Side-chain changes in a minibinder against a DUF4314 domain-containing protein

The target is a DUF4314 domain-containing protein from Mucilaginibacter, or possibly one domain of it.

Target sequence: MNDNNSEIQLPDYVLVNPRLTDDPVYRQGEIGVITAAILNRDEFFVGFDDGQVGLYSADALLMLKQPESIYEYMHENALKLSVDDFKNLKNIALLLDYGTPREQRTAMEIARKNLGVQPAALVSLEERLGLKQSYKRGR

Starting binder sequence: GNRRIVYRVRLRVGDEDYTIFFLFPEGSLSRERQERFVREFLRFLLRRLIREFNVEVIRVPVTRRIYERRGGRWVPIEEEDAFEVEVRRER

Predicted starting complex, target first:
């Protein structure tokens, strides 16, 4: 079965949600890499640069949107974006067009440092993987 | 690097199907250390499932895949059966 989602495309990097209220390892707003995942339990283990590991649900983790989505946001919101936010979004989208892990990390650093662009550039891992529809509880 | 090593486990316990991944960037750890980590982590995890579902044993094969970054996506370029893990109920 299957063939559709059996090859889940986990992102190169995730950002721990800066507004996460409870993180035992205090990594809110930090970039990490997923080292292990138990999809049926919504458990994602994230490694950080110093070797520490945190455990998160998919809704606590953010990942970069596709460049097409970022460009679309910029076109729809050009008059509402500051000059700096517009420039940062353009740079993020251009980096993502290259598609290499190095450029992905650089793009995530831009998003991490510039809170104004995050709604345009980031999406929760939960939303991107579609986990909500499979195991929705009354939470 | 442009490559990622992924170990995948699929198992059915009770009426639940589980998919578990372990991911290693190319060059992060030797294969021997990767497999040791996967075995240790998986034994911990499977012990929890044994208790939760009240079964006597879980035995699962582990596949190893190498993915290569191509055009913004991870594409599998190699796959093999790497090893098997068996965990039995203690007590």
């Amino acid at each position: 079965m299957n063939d559709n989602n059996s090859e889940i495309q986990l992102p190169d990097y995730v950002l721990v949600n800066p507004r996460l209220t409870d993180d035992p390892v205090y990594r809110q707003g930090e970039i990490g890499v997923i080292t292990a995942a138990i999809l049926n339990r919504d458990e994602f283990f994230v490694g950080f640069d110093d070797g520490q590991v945190g455990l998160y649900s998919a809704d606590a983790l953010l990942m970069l949107k596709q460049p097409e989505s970022i460009y679309e946001y910029m076109h729809e919101n050009a008059l509402k974006l500051s000059v700096d936010d517009f420039k940062n979004l353009k740079n993020i989208a251009l980096l993502l067009d290259y598609g290499t892990p190095r450029e992905q990390r650089t793009a995530m650093e831009i998003a991490r440092k510039n809170l104004g662009v995050q709604p345009a550039a980031l999406v929760s891992l939960e939303e991107r993987l579609g986990l909500k529809q499979s195991y929705k509880r009354g939470r | 690097g442009n490559r990622r090593i992924v170990y995948r486990v699929r198992l059915r316990v009770g009426d639940e199907d589980y998919t578990i991944f372990f991911l290693f960037p190319e060059g992060s750890l030797s294969r021997e250390r990767q497999e040791r980590f996967v075995r240790e982590f998986l034994r911990f995890l499977l012990r929890r499932l044994i208790r939760e579902f009240n079964v006597e044993v879980i035995r699962v094969p582990v596949t190893r895949r190498i993915y290569e970054r191509r055009g913004g996506r991870w594409v599998p370029i190699e796959e093999e059966d790497a090893f098997e893990v068996e965990v039995r109920r203690e007590r």

Every structure and effect described here comes from computational prediction, and none has been measured.

Round 1 makes the mutation F21->L in the binder's second strand, which is predicted to stabilize the complex. F21 pairs its backbone with target A37 and rests its ring against target L39. Leucine keeps both contacts and also reaches target L10, so a branched aliphatic side chain seems to fit these leucines better than a flat ring. This variant becomes the incumbent, the best design so far and the basis for the next mutation.

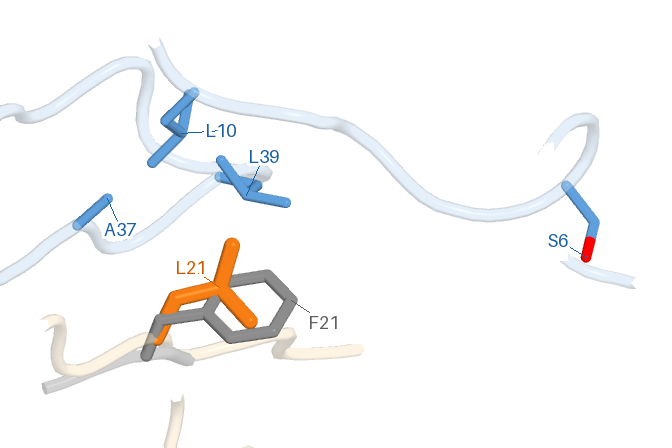
Binder F21->L, with the old side chain in gray, the new one in orange, and target S6, L10, A37 and L39 in blue. Throughout, dashed lines are the polar contacts of just the one model drawn; a bond that most other predictions lack is treated as absent in the text.

In round 2, L23->Y on the same strand is predicted to diminish binding. Tyrosine preserves leucine's packing against target L10 and its backbone pairing with target T35, and adds hydrogen bonds to the backbone of target I8 and L10. Elsewhere, binder R4 and W74 gain contacts with target Q9, but binder R4, E16 and Y18 lose theirs with target P11, R41 and I38, respectively. Accommodating the larger ring may cost more than the new bonds return.

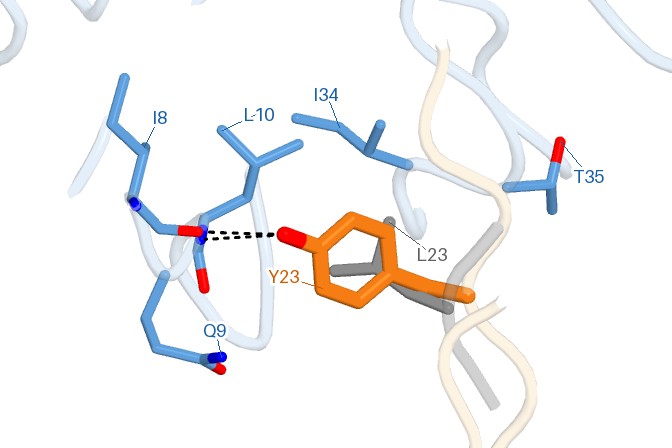
Binder L23->Y beside target I8, Q9, L10, I34 and T35.

Round 3 tries R4->P in the first strand, and is predicted to destabilize the complex severely. The incumbent's R4 donates hydrogen bonds to the backbone of target loop residues L10 and P11. With proline, the binder cannot be placed reliably on the target. Proline has no donor to offer the loop, and it may also distort its own strand.

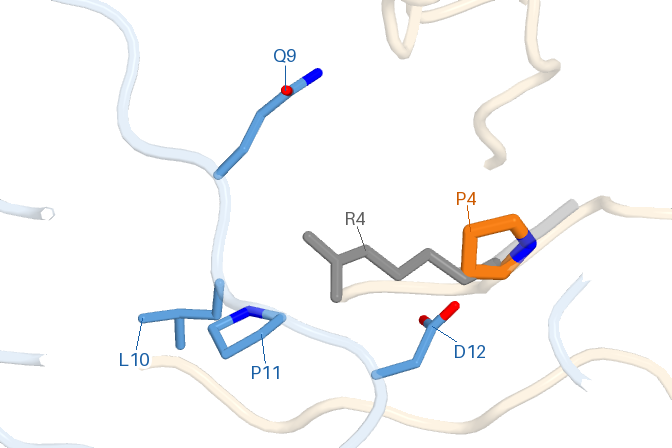
Binder R4->P near target Q9, L10, P11 and D12.

The mutation in round 4, L23->M, is predicted to be harmless. Methionine still lies against target L10, although the backbone pairing with target T35 drops out, as do the contacts of binder R4 with target P11 and of binder W74 with target Q9 and D12. A flexible nonpolar side chain appears to be an adequate substitute, but with nothing gained, the incumbent keeps leucine.

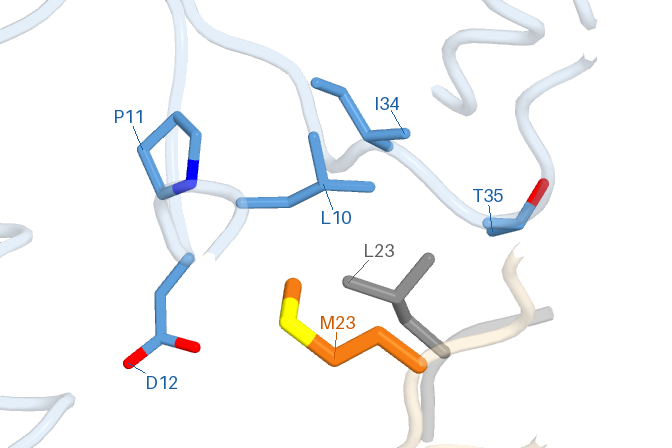
Binder L23->M with target L10, P11, D12, I34 and T35.

Round 5 moves to the binder's helix with E52->I, a change predicted to be harmful. Glutamate forms a salt bridge with target R41, whereas isoleucine finds no lasting partner. The hydrogen bond from binder Y18 to that arginine also disappears, which suggests that E52 helps position R41 as well as balancing its charge.

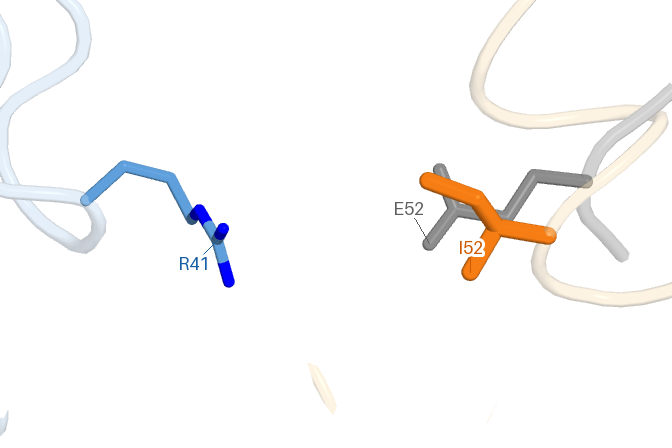
Binder E52->I and target R41.

For L23->E, in round 6, binding is predicted to diminish sharply. No dependable arrangement of the complex emerges to compare with leucine's contacts at target L10 and T35. A likely cause is the cost of stripping water from a carboxylate to set it against a nonpolar side chain.

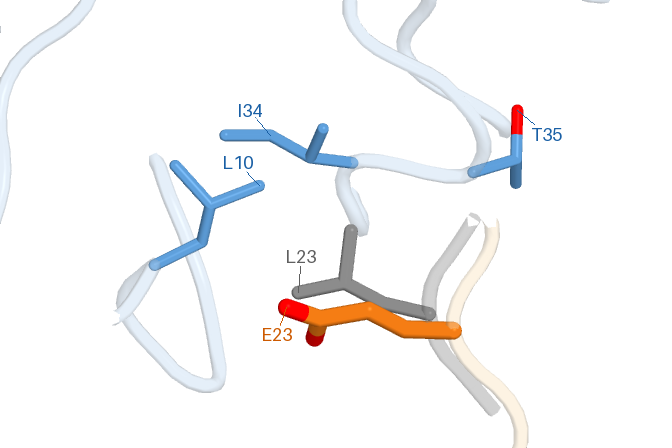
Binder L23->E next to target L10, I34 and T35.

Round 7 introduces R4->M, which is predicted to destabilize the complex. The hydrogen bonds to the backbone of target L10 and P11 vanish with nothing steady in their place, and binder E16 loses its salt bridge to target R41. Methionine has much of arginine's reach but lacks its polar tip, so length alone seems insufficient.

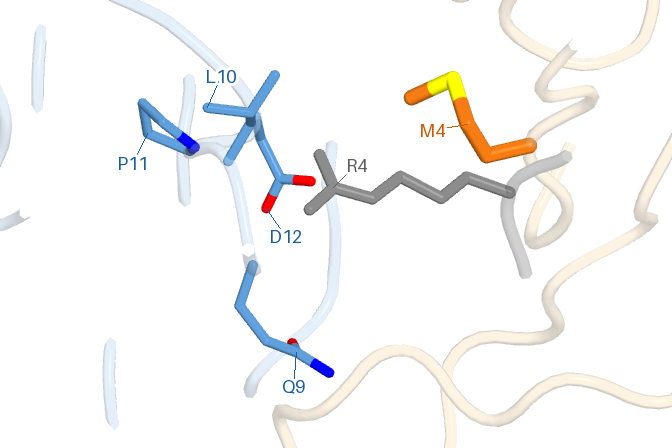
Binder R4->M alongside target Q9 through D12.

In round 8, Y18->F on the second strand is predicted to boost binding greatly. Tyrosine lies against target I38, N40 and R41 and hydrogen bonds to R41. Phenylalanine gives up that bond but keeps the packing. Binder E16 now leans on target R41, T19 gains a backbone hydrogen bond to target N40, and Y67 packs against target E7, while R4 lets go of target P11. Perhaps the hydroxyl is costly to bury, or keeps its neighbours from settling against the target. The variant becomes the incumbent, carrying L21 and F18.

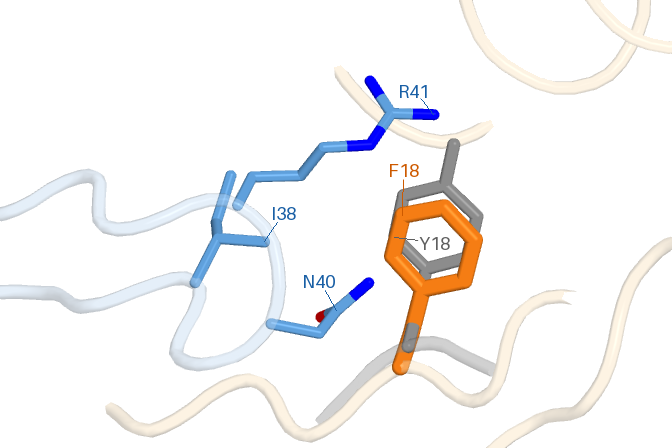
Binder Y18->F with target I38, N40 and R41.

Round 9 makes P76->N in the fourth strand, and binding is predicted to stay about the same. Neither residue touches the target consistently, which fits the lack of effect. The incumbent retains proline.

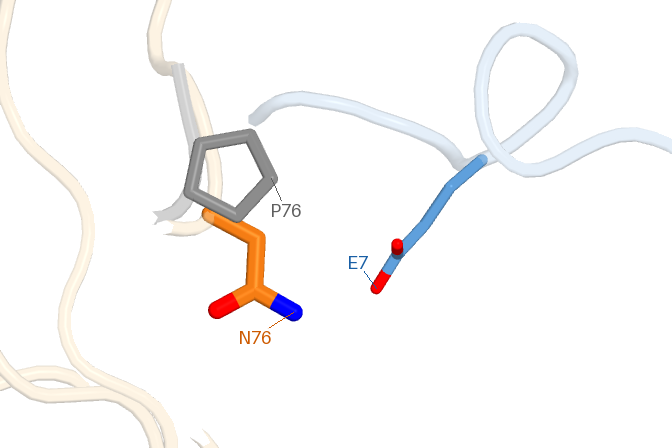
Binder P76->N and target E7.

I5->V, the first-strand mutation of round 10, is predicted to be harmless. Neither side chain holds a contact with the target, and both are branched, nonpolar and well suited to strands. The change is not carried forward.

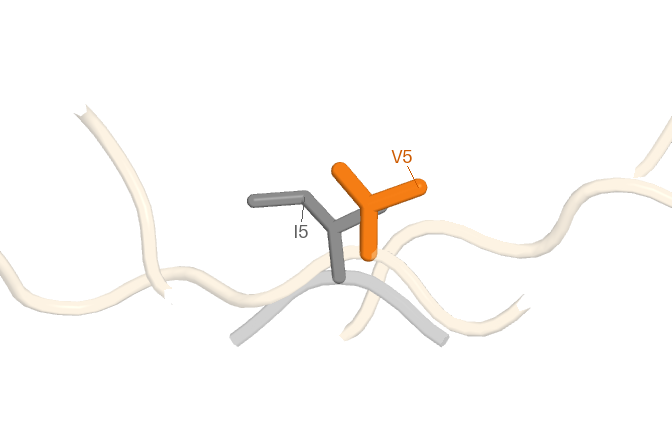
Binder I5->V, with no target residue near enough to show.

Round 11 tests R4->Q and is predicted to diminish binding. In the current incumbent, R4 hydrogen bonds to the backbone of target L10 and forms a salt bridge with target D12. Glutamine sustains neither, and binder F18, F41 and Y67 lose packing with target I38, A36 and E7, respectively. An amide can donate hydrogen bonds, but this shorter, neutral side chain apparently cannot hold the loop.

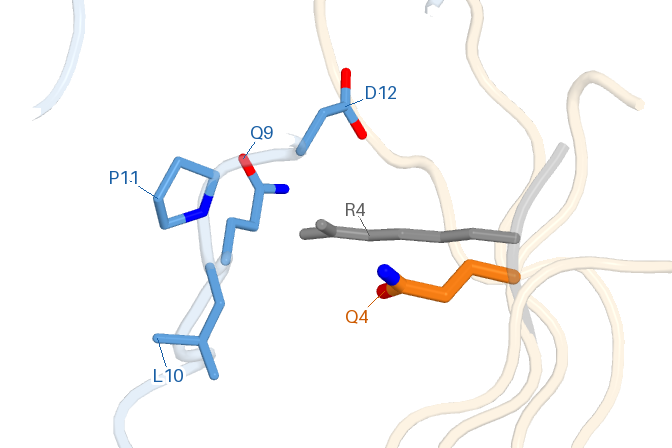
Binder R4->Q near target Q9, L10, P11 and D12.

With D17->E on the second strand, round 12 is predicted to leave the stability of the complex essentially unchanged. Both residues hydrogen bond to target N40 through their own backbone, so an extra methylene in the side chain plausibly matters little. Aspartate stays.

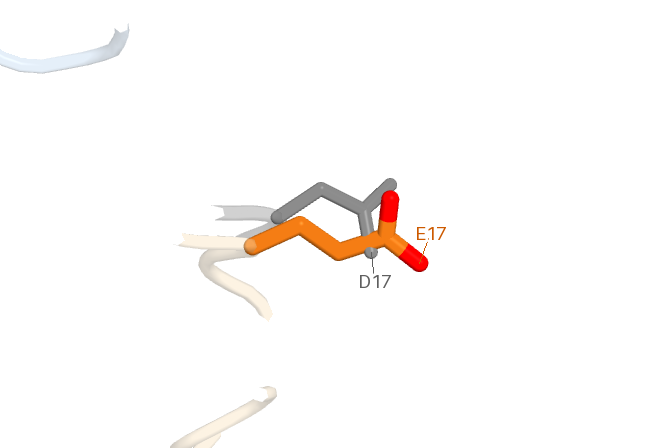
Binder D17->E, with no target residue within drawing range.

Round 13 places E52->V in the helix, and is predicted to be very harmful. The salt bridge to target R41 is lost, and valine makes no persistent contact. Binder E16 also loses its hydrogen bond to target N40 and its packing against R41, and binder F18 comes away from target I38. As with isoleucine, the missing negative charge is the likely cause. The penalty is larger here, but the incumbent has changed too, so this is no direct comparison of valine with isoleucine.

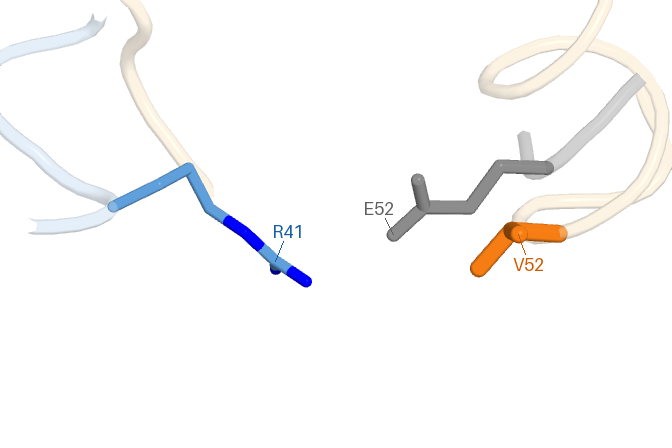
Binder E52->V beside target R41.

In round 14, R4->I is predicted to destabilize the complex. Isoleucine can replace neither the hydrogen bond to target L10 nor the salt bridge to target D12, and it settles on no other partner. New packing between binder P76 and target E7 evidently does not make up the difference.

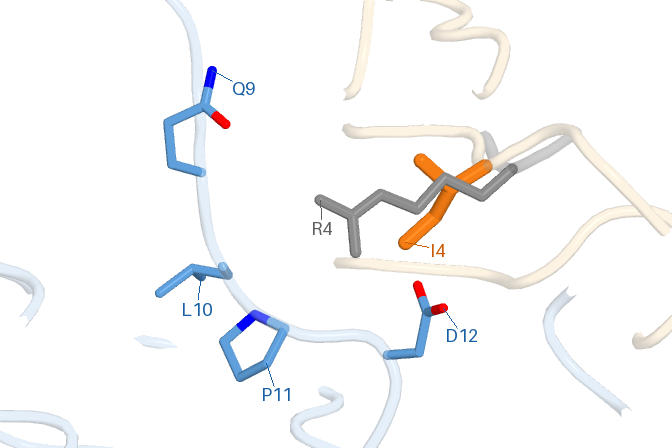
Binder R4->I with target Q9 through D12.

Round 15 brings F18->H, which is predicted to diminish binding substantially. Phenylalanine spans target I38, N40 and R41, whereas histidine engages only N40, by packing and a hydrogen bond. Binder E16 loses its hydrogen bond to target N40 and its packing on R41, though binder R4 regains target P11 and L45 meets target F45. Together with the tyrosine comparison, this suggests that the site values a nonpolar ring above an added hydrogen bond.

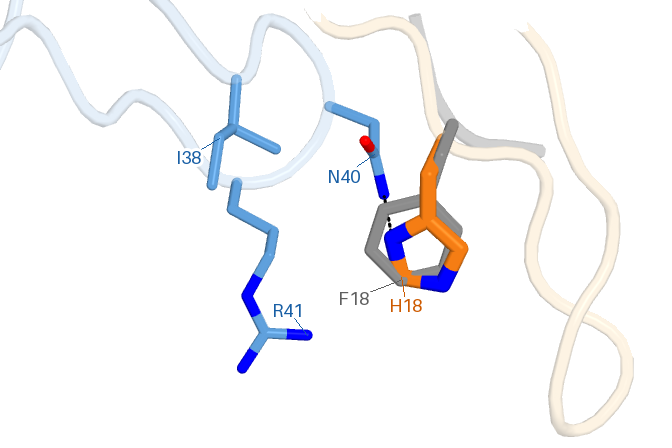
Binder F18->H beside target I38, N40 and R41.

The mutation R4->F, in round 16, is predicted to be harmful. Arginine's links to target L10 and D12 are gone, and the ring forms no stable contact of its own. Aromatic bulk seems a poor match for a backbone carbonyl and an acidic side chain.

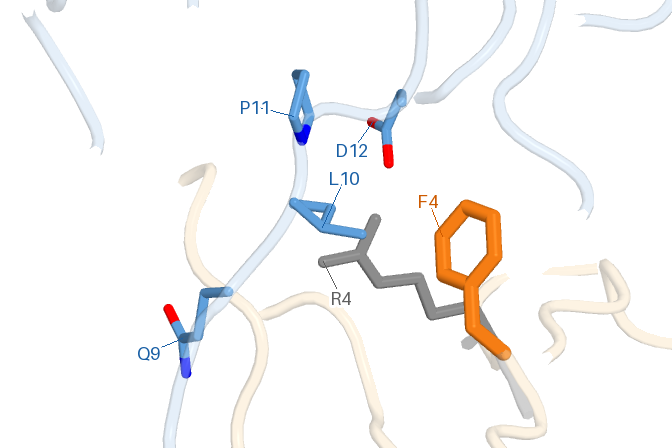
Binder R4->F near target Q9, L10, P11 and D12.

Round 17 combines R4->Q with F18->E, and the pair is predicted to destabilize the complex greatly. In the incumbent, R4 holds target L10 and D12 while F18 covers target I38, N40 and R41, but the double mutant has no trustworthy placement. R4->Q alone does less damage to the same incumbent, so glutamate at position 18 probably adds to the loss by putting a charge where a nonpolar ring fits. Its effect alone is untested.

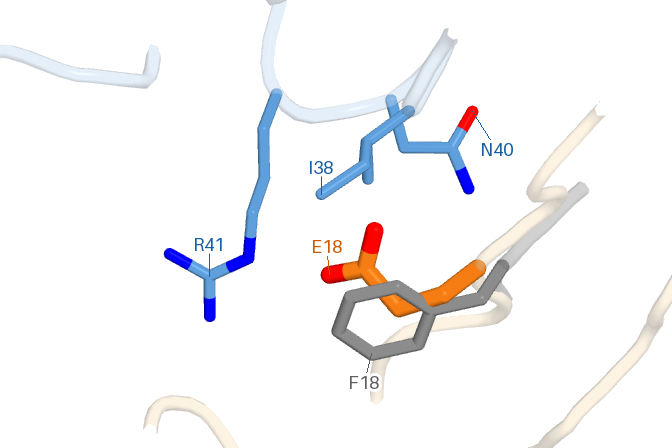
Binder F18->E with target I38, N40 and R41.

Round 18 pairs R73->K with W74->L in the fourth strand, a combination predicted to be helpful. R73 only grazes target Q9, and lysine has no regular contact. W74 makes a backbone hydrogen bond to target Q9, whereas leucine packs against target I8. Binder R8 also gains a salt bridge with target E7, and binder R69 comes to rest on target P101. The aliphatic contact with I8 is a plausible source of the gain, but neither mutation is tested separately. Both enter the incumbent.

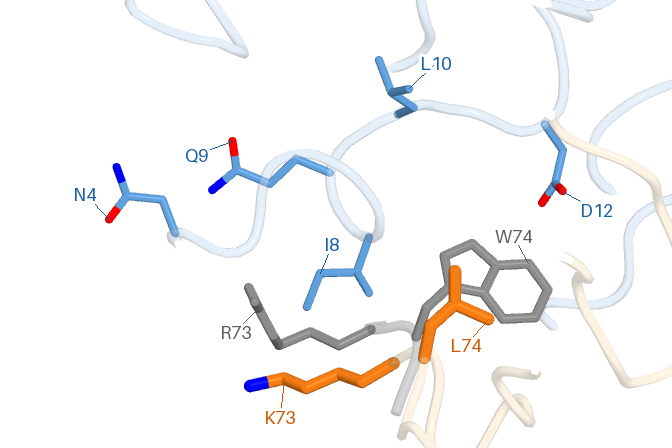
Binder R73->K and W74->L with target N4, I8, Q9, L10 and D12.

In round 19, V6->A on the first strand is predicted to have little effect on binding. Alanine touches target E7 as valine does, so the extra methyl groups appear dispensable. The incumbent keeps valine.

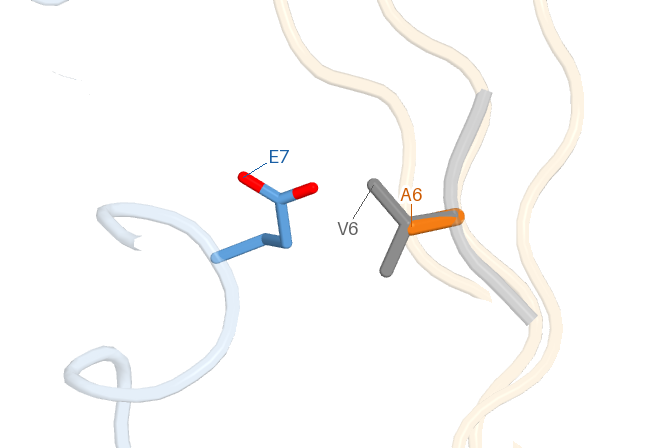
Binder V6->A and target E7.

The best design overall is the incumbent from round 18, which carries F21->L, Y18->F, R73->K and W74->L. Together these mutations are predicted to stabilize the complex greatly relative to the start.

Final binder sequence: GNRRIVYRVRLRVGDEDFTILFLFPEGSLSRERQERFVREFLRFLLRRLIREFNVEVIRVPVTRRIYERRGGKLVPIEEEDAFEVEVRRER

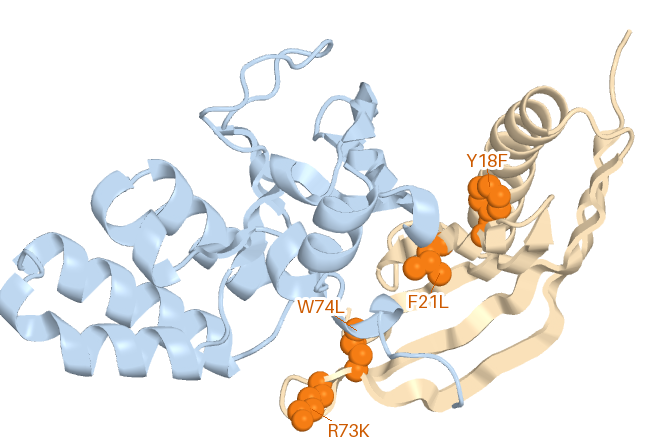
The whole final complex, with the target in pale blue, the binder in pale orange, and side chains that differ from the start as orange spheres.

The predictions favor a binder whose second strand pairs with the target's backbone, joining binder positions 19, 21 and 23 to target L39, A37 and T35. Along this strand they prefer nonpolar side chains of the right shape: phenylalanine at 18 against target I38, N40 and R41, leucine at 21 against target L39, and leucine or methionine at 23 against target L10. Binder I20, F22, F41 and L45 extend the modelled packing over target A36, I38 and F45, although no round varies them.

Around that core, the predictions favor complementary charges, with arginine at binder position 4 for the target's loop backbone and D12, and glutamate at 52 for target R41. Further modelled salt bridges, untested by mutation, include those from binder R8 and R65 to target E7 and from binder R48 to target E43. Leucine at 74, against target I8, is favored in company with lysine at 73, and binder positions 5, 6, 17 and 76 tolerate the substitutions tried. The changes predicted to be worth avoiding are a polar group at 18, tyrosine or a negative charge at 23, a nonpolar replacement at 52, and an uncharged residue at 4, above all proline.